Mutations in a minibinder against the thioesterase THEM4

The target is acyl-coenzyme A thioesterase THEM4 from Mycobacteriaceae.

Target sequence: MSTWTLPEGLEAVSRGPGAPASGAALNPGWPRRFSSPGPEEDLWGTRFYAGDGASVTGQFEVLPELEGGPGVIHGGVMAAIFDELQGVLGIVTQLIAVTAHLEVDYRRPIPVGATVHLTSAVEGRSGRKLYTTASARIDGELVASSQGIFVIIDPDAHYGDGASRALGISP

Starting binder sequence: SYRLKADFFSLSSYALSALFEAAYEKVGGSDDPELLRKAFADLVKYAYDVYEEVKSDPDFPTFKES

Predicted structure:
Amino acid sequence: MSTWTLPEGLEAVSRGPGAPASGAALNPGWPRRFSSPGPEEDLWGTRFYAGDGASVTGQFEVLPELEGGPGVIHGGVMAAIFDELQGVLGIVTQLIAVTAHLEVDYRRPIPVGATVHLTSAVEGRSGRKLYTTASARIDGELVASSQGIFVIIDPDAHYGDGASRALGISP
Amino acid sequence: SYRLKADFFSLSSYALSALFEAAYEKVGGSDDPELLRKAFADLVKYAYDVYEEVKSDPDFPTFKES
Repeated sequence: MSTWTLPEGLEAVSRGPGAPASGAALNPGWPRRFSSPGPEEDLWGTRFYAGDGASVTGQFEVLPELEGGPGVIHGGVMAAIFDELQGVLGIVTQLIAVTAHLEVDYRRPIPVGATVHLTSAVEGRSGRKLYTTASARIDGELVASSQGIFVIIDPDAHYGDGASRALGISP
Repeated sequence: SYRLKADFFSLSSYALSALFEAAYEKVGGSDDPELLRKAFADLVKYAYDVYEEVKSDPDFPTFKES
């Protein structure tokens, strides 16, 4: 059982200005924004897409390299995929946010060779806290789920507080 | 079935890229790698400080022994 539930009164979060259109492939960008290979060359073969509203979808194949126990995905790899999935919600919301809390419920073994379908959405925000959920399904059956809290970061506000001058950078 | 629960500061791939891009824009496109490194490191430290502040909120989830 979770040690927390979604707070009441969360503010709704909508798509940000300039967010990719629903269905568009999402590129998290690191380190690709500086000459790295394209999305098809990520280490775990995960693919993410913009959903409707403040949501994303994705999928991946459980490659043999992702094995933990015999024949099943490593639980840590699944958790990392959930972190990346919930993290790309920042692309559709146009919010920069860092992971602060992650819960993962492992409901069924996830076999090597399976195609895993992912969904994730922002449930809302409270101040700088962004509340997220995610699900993983194989053939329509829920095999794992996740809840996250991300902390919204505003670099422009930081640099406006005089940090630029302290570093010797023009404001 | 079982459940993982963790409080931790982490930069997902998008968060990392977005913070680096913000630092890059702030240095005005300078090719000075030291200036860019300092700006990025400072922004990551700022992100960690904000995380610590939020984590200190009394209603932030924590693990408790049962």

All structures and changes in binding described here are predictions, not measurements.

The first variant of the binder is Arg3→Lys + Leu11→Met. Arg3, on the binder's strand, forms a salt bridge with target Asp105, and Leu11, in the following loop, rests against target Val98. Predicted binding is unchanged, so the starting design remains the current lead. Lys3 touches Asp105 without the bridge and hydrogen-bonds to target Ser2, while Met11 still meets Val98. Both mutations probably preserve enough of the original chemistry.

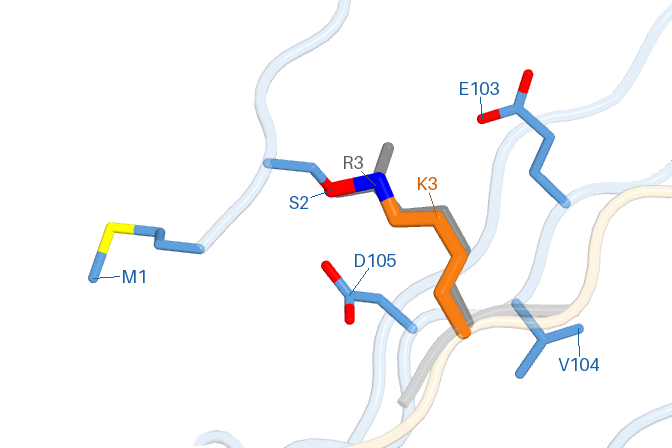
Arg3→Lys near target Ser2 and Asp105, with the old side chain in gray, the new one in orange and target residues in blue. Here and below, any dashes link polar atoms that lie close in one sampled model; some don't hold up in repeat predictions, and the text doesn't count them.

Phe9→Tyr + Leu43→Gln changes a strand residue lying against target Val98 and a second-helix residue nestled among target Pro155, His158 and Tyr159. This variant is a poorer predicted binder. Tyr9 keeps its contact, while Gln43 hydrogen-bonds to the Pro155 backbone but leaves His158. The binder shifts, and its first residues lose target Tyr106 and Arg107. A polar amide may suit the ring-lined site around position 43 less well than leucine.

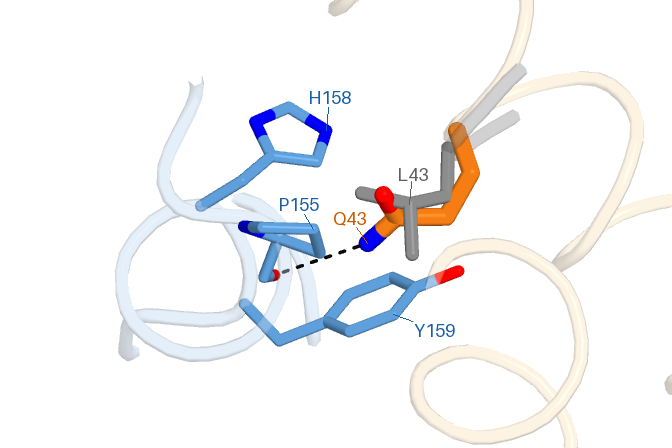
Leu43→Gln with target Pro155, His158 and Tyr159.

In Leu16→Phe + Asp57→Pro, the original leucine contacts target Trp30 from the first helix, and the aspartate, in the binder's tail, pairs with target Lys129. Predicted binding is reduced. Phe16 still meets Trp30, but Pro57 has no lasting partner, and the binder's first residues again lose their hold. Proline may constrain the tail unfavorably, although the bulkier Phe16 could also be responsible.

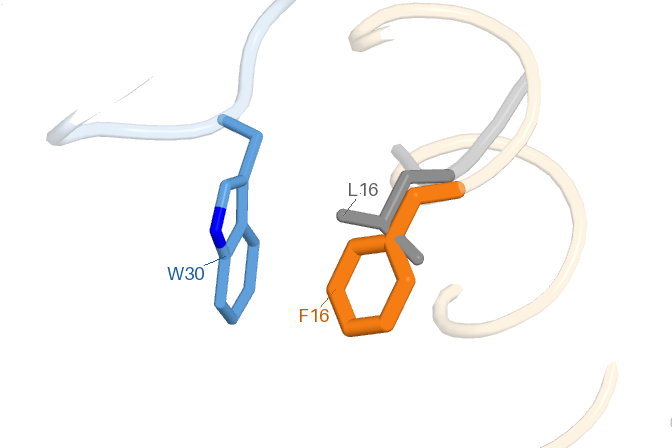
Leu16→Phe beside target Trp30.

Asp7→Ala + Tyr24→Met replaces a strand residue that hydrogen-bonds to target His101 and a first-helix residue with no persistent target contact. The pair is predicted to be harmless, but is not kept. Ala7 only grazes target Ala100 and His101, and Met24 finds no partner, suggesting that the aspartate's hydrogen bond is dispensable.

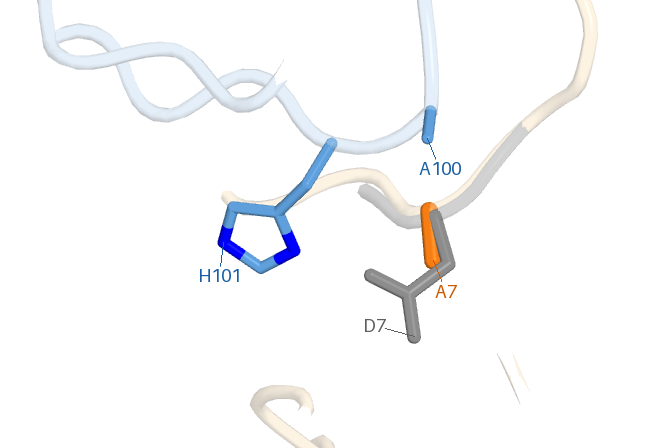
Asp7→Ala with target Ala100 and His101.

Tyr14→Phe + Leu16→Arg alters the first helix, where Tyr14 lies against target Pro28, Gly90 and Ile91, and Leu16 against target Trp30. Predicted binding is improved, and this variant becomes the current lead. Phe14 keeps the same neighbors, while Arg16 has no stable target contact. Elsewhere, binder Leu19 moves from target Ile96 to Ile153, and binder Tyr46 gains a hydrogen bond to the backbone of target Asp154. Dropping the hydroxyl may suit the nonpolar patch, and arginine may favor solvent, but their effects cannot be separated.

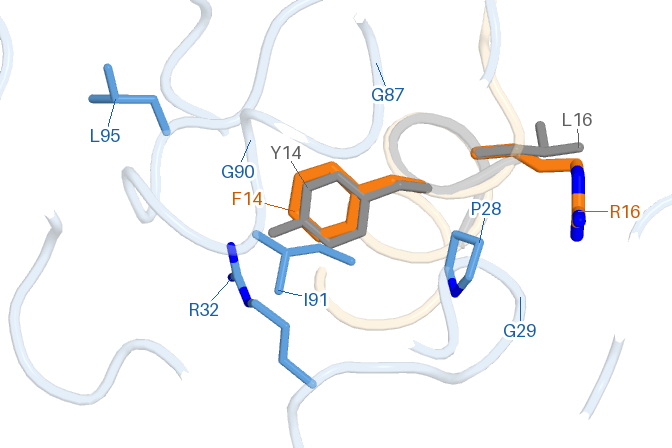
Tyr14→Phe + Leu16→Arg with target residues including Pro28, Gly90 and Ile91.

Leu4→Met + Asp57→Asn is made on this new background, where Leu4 meets target Val104 through both backbone and side chain, and Asp57 only brushes target Lys129. Predicted binding stays about the same. Met4 retains the backbone hydrogen bond while its side chain contacts target Tyr106, and Asn57 is free of the target. The aspartate's charge seems to matter little here.

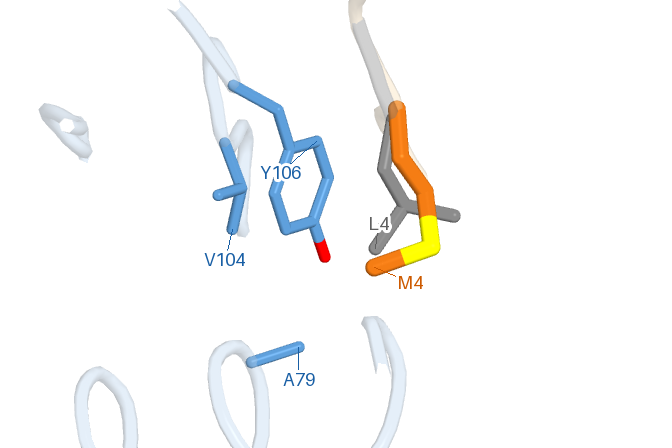
Leu4→Met with target Ala79, Val104 and Tyr106.

Next is Tyr2→Ile + Ala39→Phe. Tyr2 pairs its backbone with target Tyr106 and leans on it, while Ala39, in the second helix, just reaches target Tyr159, Leu167 and Ile169. The variant is neither a better nor a poorer predicted binder. Ile2 preserves the pairing, and Phe39 settles against alanine's neighbors and target Ser164. Binder Tyr46 loses target Asp154, however, which may offset the added packing.

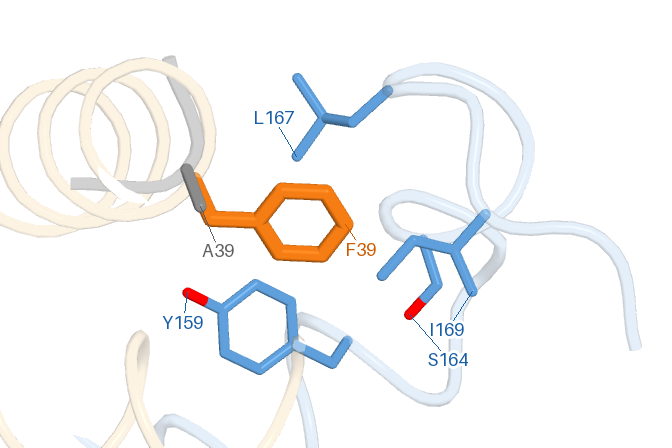
Ala39→Phe with target Tyr159, Ser164, Leu167 and Ile169.

Phe63→Leu + Ser66→Asn changes the tail. Phe63 sits among target Trp4, Leu6, Tyr131, Gln147 and Ile149, and Ser66 shares a backbone hydrogen bond with target Thr3. Predicted binding is unchanged. Both new residues let go of the target, while binder Glu21 gains a salt bridge to target Arg33. The tail's tip probably contributes less than its contacts suggest.

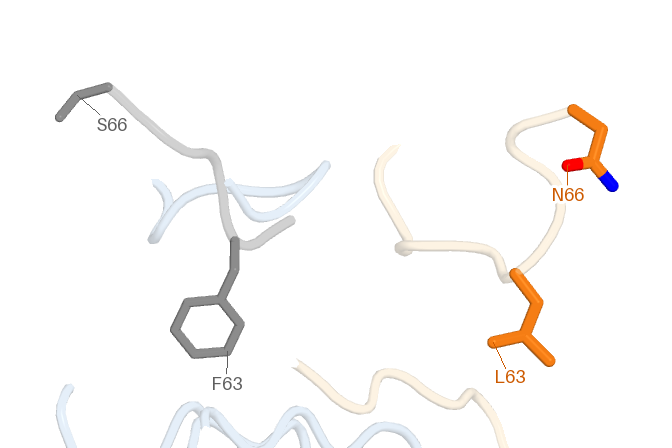
Phe63→Leu + Ser66→Asn, with the old binder laid onto the new pose.

Ser13→Asn + Ala18→Met returns to the first helix, where Ser13 touches target Pro28 and hydrogen-bonds to target Glu84, and Ala18 contacts target Ile96. The combination is predicted to be harmful. Both positions keep their partners, and Asn13 even adds a hydrogen bond to target Asp42, but binder Phe14 no longer rests on Pro28 and binder Tyr46 loses target Asp154. One or both larger side chains may disturb the seating of the helix.

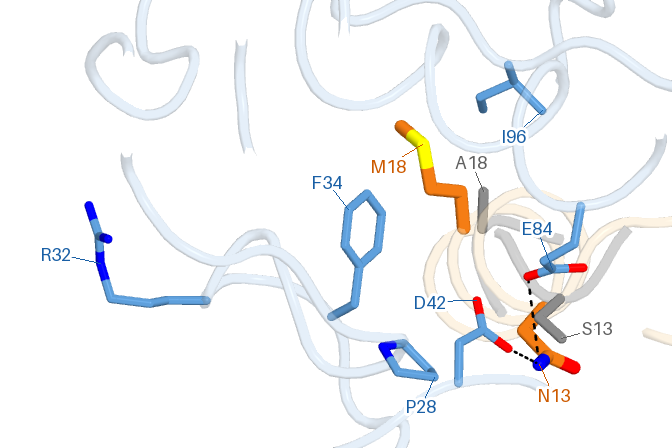
Ser13→Asn + Ala18→Met with target Pro28, Asp42, Glu84 and Ile96.

Tyr24→Asn + Tyr51→Ile removes a first-helix ring lying against target Arg33 and a second-helix ring against target Ala100. The result is a poorer predicted binder. Asn24 loses contact, whereas Ile51 reaches target Val98 and Val151 as well as Ala100. Along the strand, binder Arg3 loses its salt bridge and binder Ala6 its hydrogen bond to target His101. The branched isoleucine may unsettle the strand, or losing the bulk at position 24 may be costly.

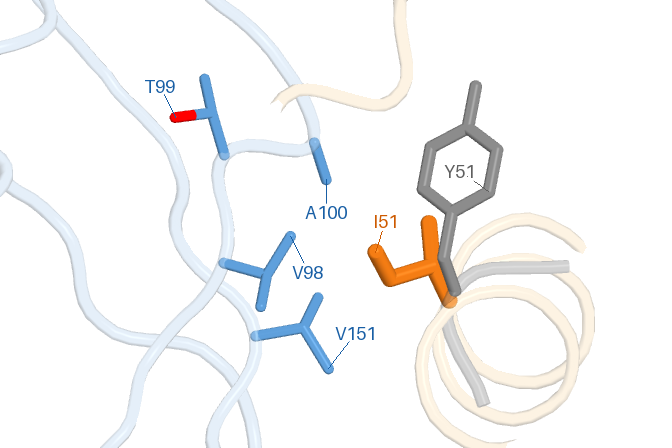
Tyr51→Ile with target Val98, Thr99, Ala100 and Val151.

Tyr2→Phe + Phe8→Ala changes strand residues whose backbones pair with target Tyr106 and Ala100, respectively; the Phe8 ring also covers target Thr99 and Leu102. Predicted binding holds steady. Phe2 behaves like tyrosine, and Ala8 gives up the ring's contacts but keeps the backbone hydrogen bond. This stretch appears to depend more on its backbone than on its side chains.

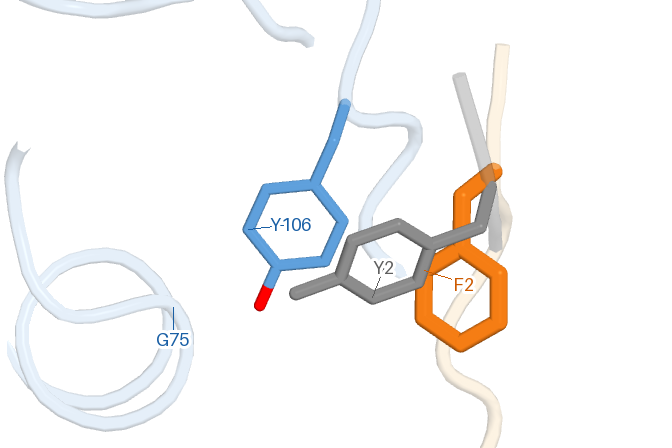
Tyr2→Phe with target Gly75 and Tyr106.

In Ala6→Ile + Ser10→Ala, both original residues bind through the strand's backbone, Ala6 to target His101 and Leu102, and Ser10 to target Thr99. The mutations are predicted to be harmless. These hydrogen bonds all survive, as is plausible for interactions that need no particular side chain.

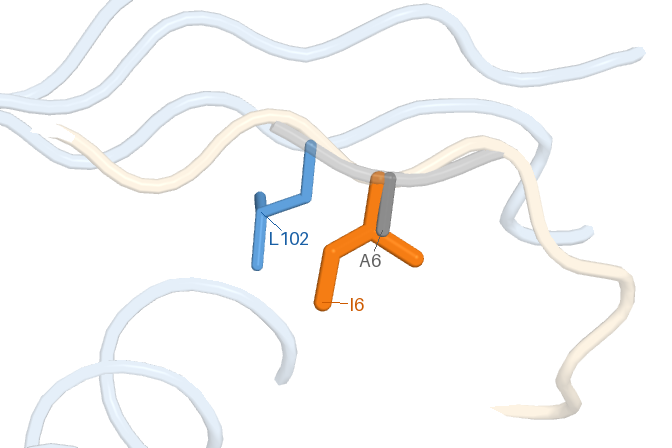
Ala6→Ile beside target Leu102.

Lys5→Asn + Leu43→Ser shortens a strand residue lying along target Glu103 and the helix residue that meets target Pro155 and Tyr159. Predicted binding is reduced. Asn5 still touches Glu103, but Ser43 loses Pro155, and nearby binder Ala47 loses target Ile153. Together with the earlier glutamine variant, this suggests that position 43 needs hydrophobic bulk, although neither variant changes it alone.

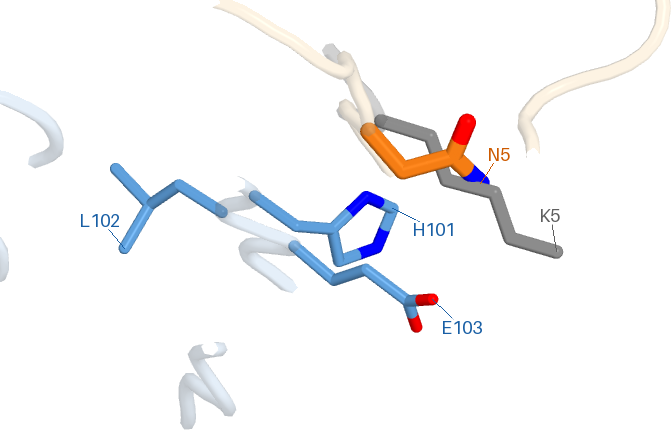
Lys5→Asn with target His101, Leu102 and Glu103.

Lys5→Glu + Ala39→Leu reverses the charge beside target Glu103 and enlarges the alanine that skims target Tyr159, Leu167 and Ile169. Predicted binding is unchanged. Glu5 adds contact with target His101 but sits near the like charge of Glu103. Leu39 fills out the hydrophobic patch, while binder Tyr46 loses target Asp154, as in the Phe39 variant. Gains and losses may cancel.

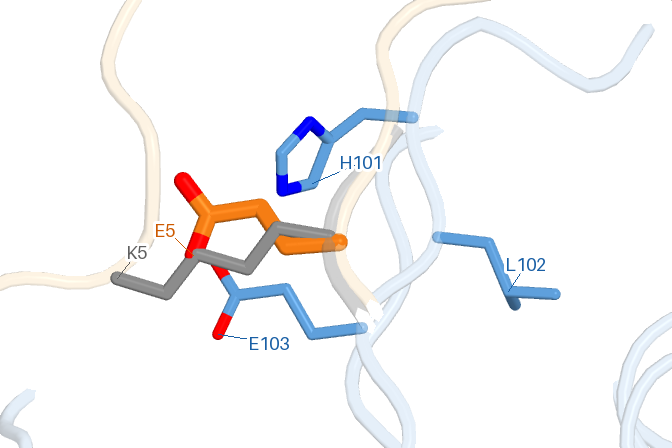
Lys5→Glu with target His101, Leu102 and Glu103.

Glu21→Met + Phe63→Tyr replaces a first-helix glutamate that bridges to target Arg32 and touches target Arg33, along with the tail ring that sits by target Trp4 and Ile149. The pair is predicted to be harmless. Met21 lies against target Pro31 and Phe34, and Tyr63 moves to target Thr3. New nonpolar contacts may compensate for the salt bridge, and the tail again looks adaptable.

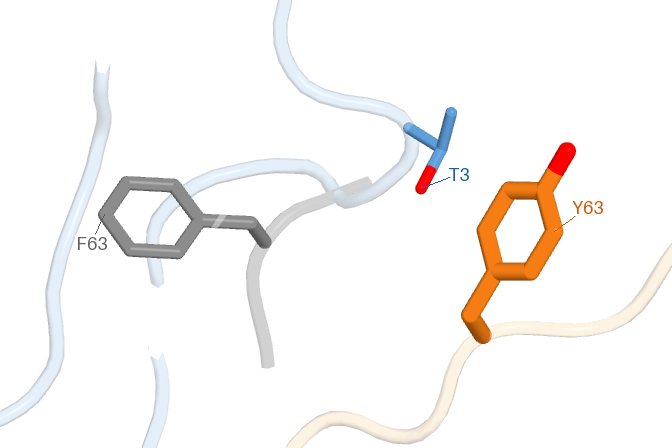
Phe63→Tyr near target Thr3, with the old binder laid onto the new pose.

Leu4→Val + Phe63→Leu trims the strand residue paired with target Val104 and the same tail ring near target Trp4. Predicted binding matches that of the current lead. Val4 keeps the backbone pairing and touches target Tyr106, while Leu63 disengages. Valine generally suits strands, and position 4 seems to accept several hydrophobic shapes.

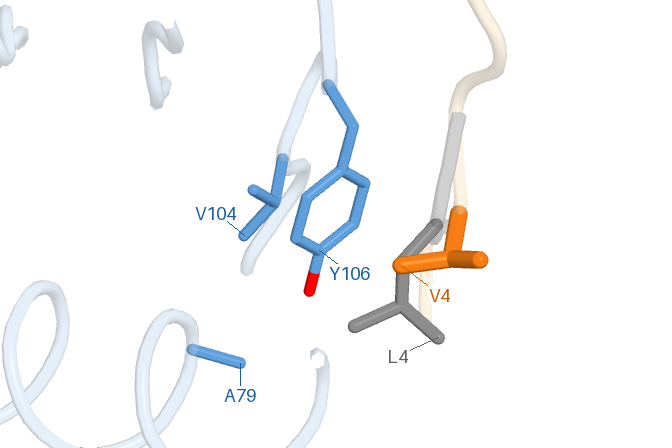
Leu4→Val with target Ala79, Val104 and Tyr106.

Tyr24→Trp + Tyr51→Phe exchanges the rings that contact target Arg33 and Ala100 for other aromatics. There is no clear change in predicted binding. Each new ring keeps its predecessor's partner. Set beside the poorer Asn24 and Ile51 variant, this suggests that a ring matters at one or both sites, while the hydroxyls do not.

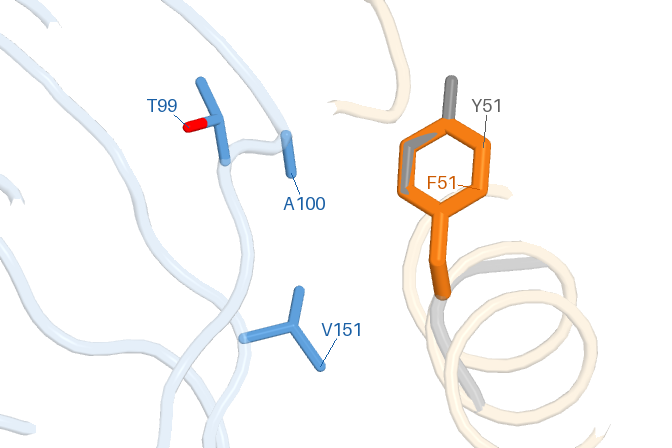
Tyr51→Phe with target Thr99, Ala100 and Val151.

In Phe14→Thr + Ala39→Lys, the original ring covers target Pro28, Gly90 and Ile91, and the alanine lightly touches the patch around target Tyr159. Predicted binding is unchanged. Thr14 makes a backbone hydrogen bond with Pro28 and contacts target Gly87, Val88 and Ile91, while Lys39 lies against Tyr159 and bonds to it through the backbone. Threonine's alternative contacts may stand in for the ring.

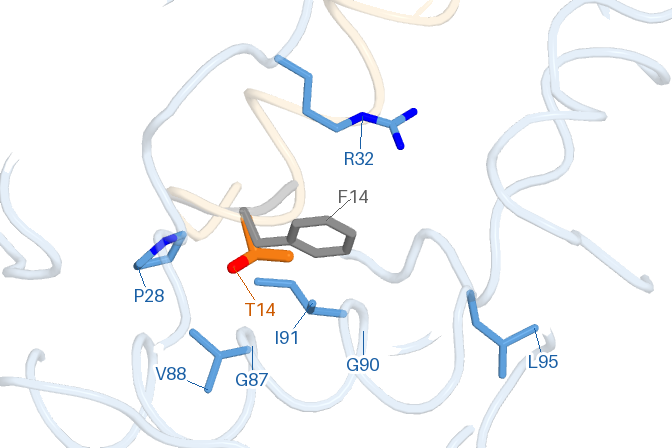
Phe14→Thr with target Pro28, Gly87, Val88 and Ile91.

Asp7→Asn + Glu25→Arg replaces the strand aspartate that hydrogen-bonds to target His101 and a first-helix glutamate that grazes target Arg33. This is a better predicted binder and becomes the current lead. Asn7 keeps the His101 bond, Arg25 forms a salt bridge with target Asp156, and binder Asp59 regains its bridge to target Lys129. The new charge pair is a likely cause, particularly as position 7 also tolerates alanine, but neither mutation is tested alone.

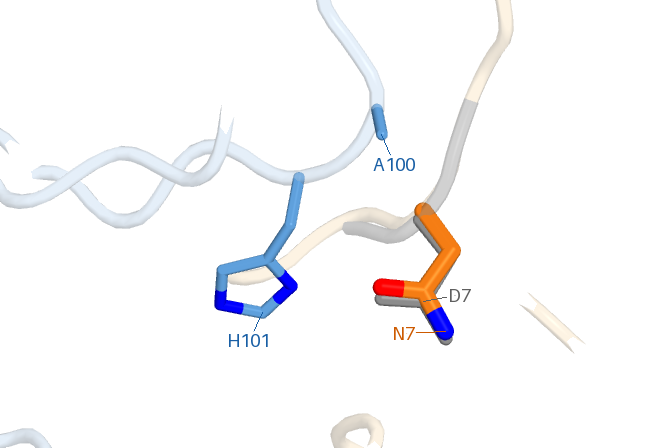
Asp7→Asn with target Ala100 and His101.

The best design overall carries Asp7→Asn + Tyr14→Phe + Leu16→Arg + Glu25→Arg. It is a far better predicted binder than the starting design, and its interface is modelled with confidence.

Final binder sequence: SYRLKANFFSLSSFARSALFEAAYRKVGGSDDPELLRKAFADLVKYAYDVYEEVKSDPDFPTFKES

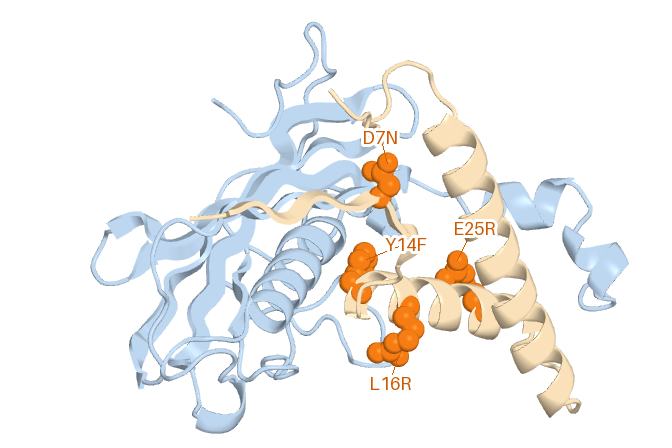
The final complex, with the target in pale blue, the binder in pale orange and side chains that differ from the start as orange spheres.

The predictions favor a binder whose residues 2 to 10 pair, backbone to backbone, with the target strand from Thr99 to Tyr106. Many side chains there can vary, as can the tail's tip. The helices appear more selective. The favored pattern has hydrophobic Leu43 against target Pro155 and Tyr159, small Ser13 and Ala18 against target Glu84 and Ile96, and aromatics at positions 24 and 51. Binder Tyr46, Ala47 and Val50 cover target Ile153, though their importance is untested.

The predicted gains come with Phe14 on the nonpolar patch at target Pro28 and Ile91 together with Arg16, and with positive Arg25 facing target Asp156 together with neutral Asn7. Judging from paired mutations, the changes to avoid are polar residues at 43, enlarging 13 and 18 together, removing both rings at 24 and 51, and combining Phe16 with Pro57. Extra contact alone, as with larger residues at 39, brings no predicted benefit.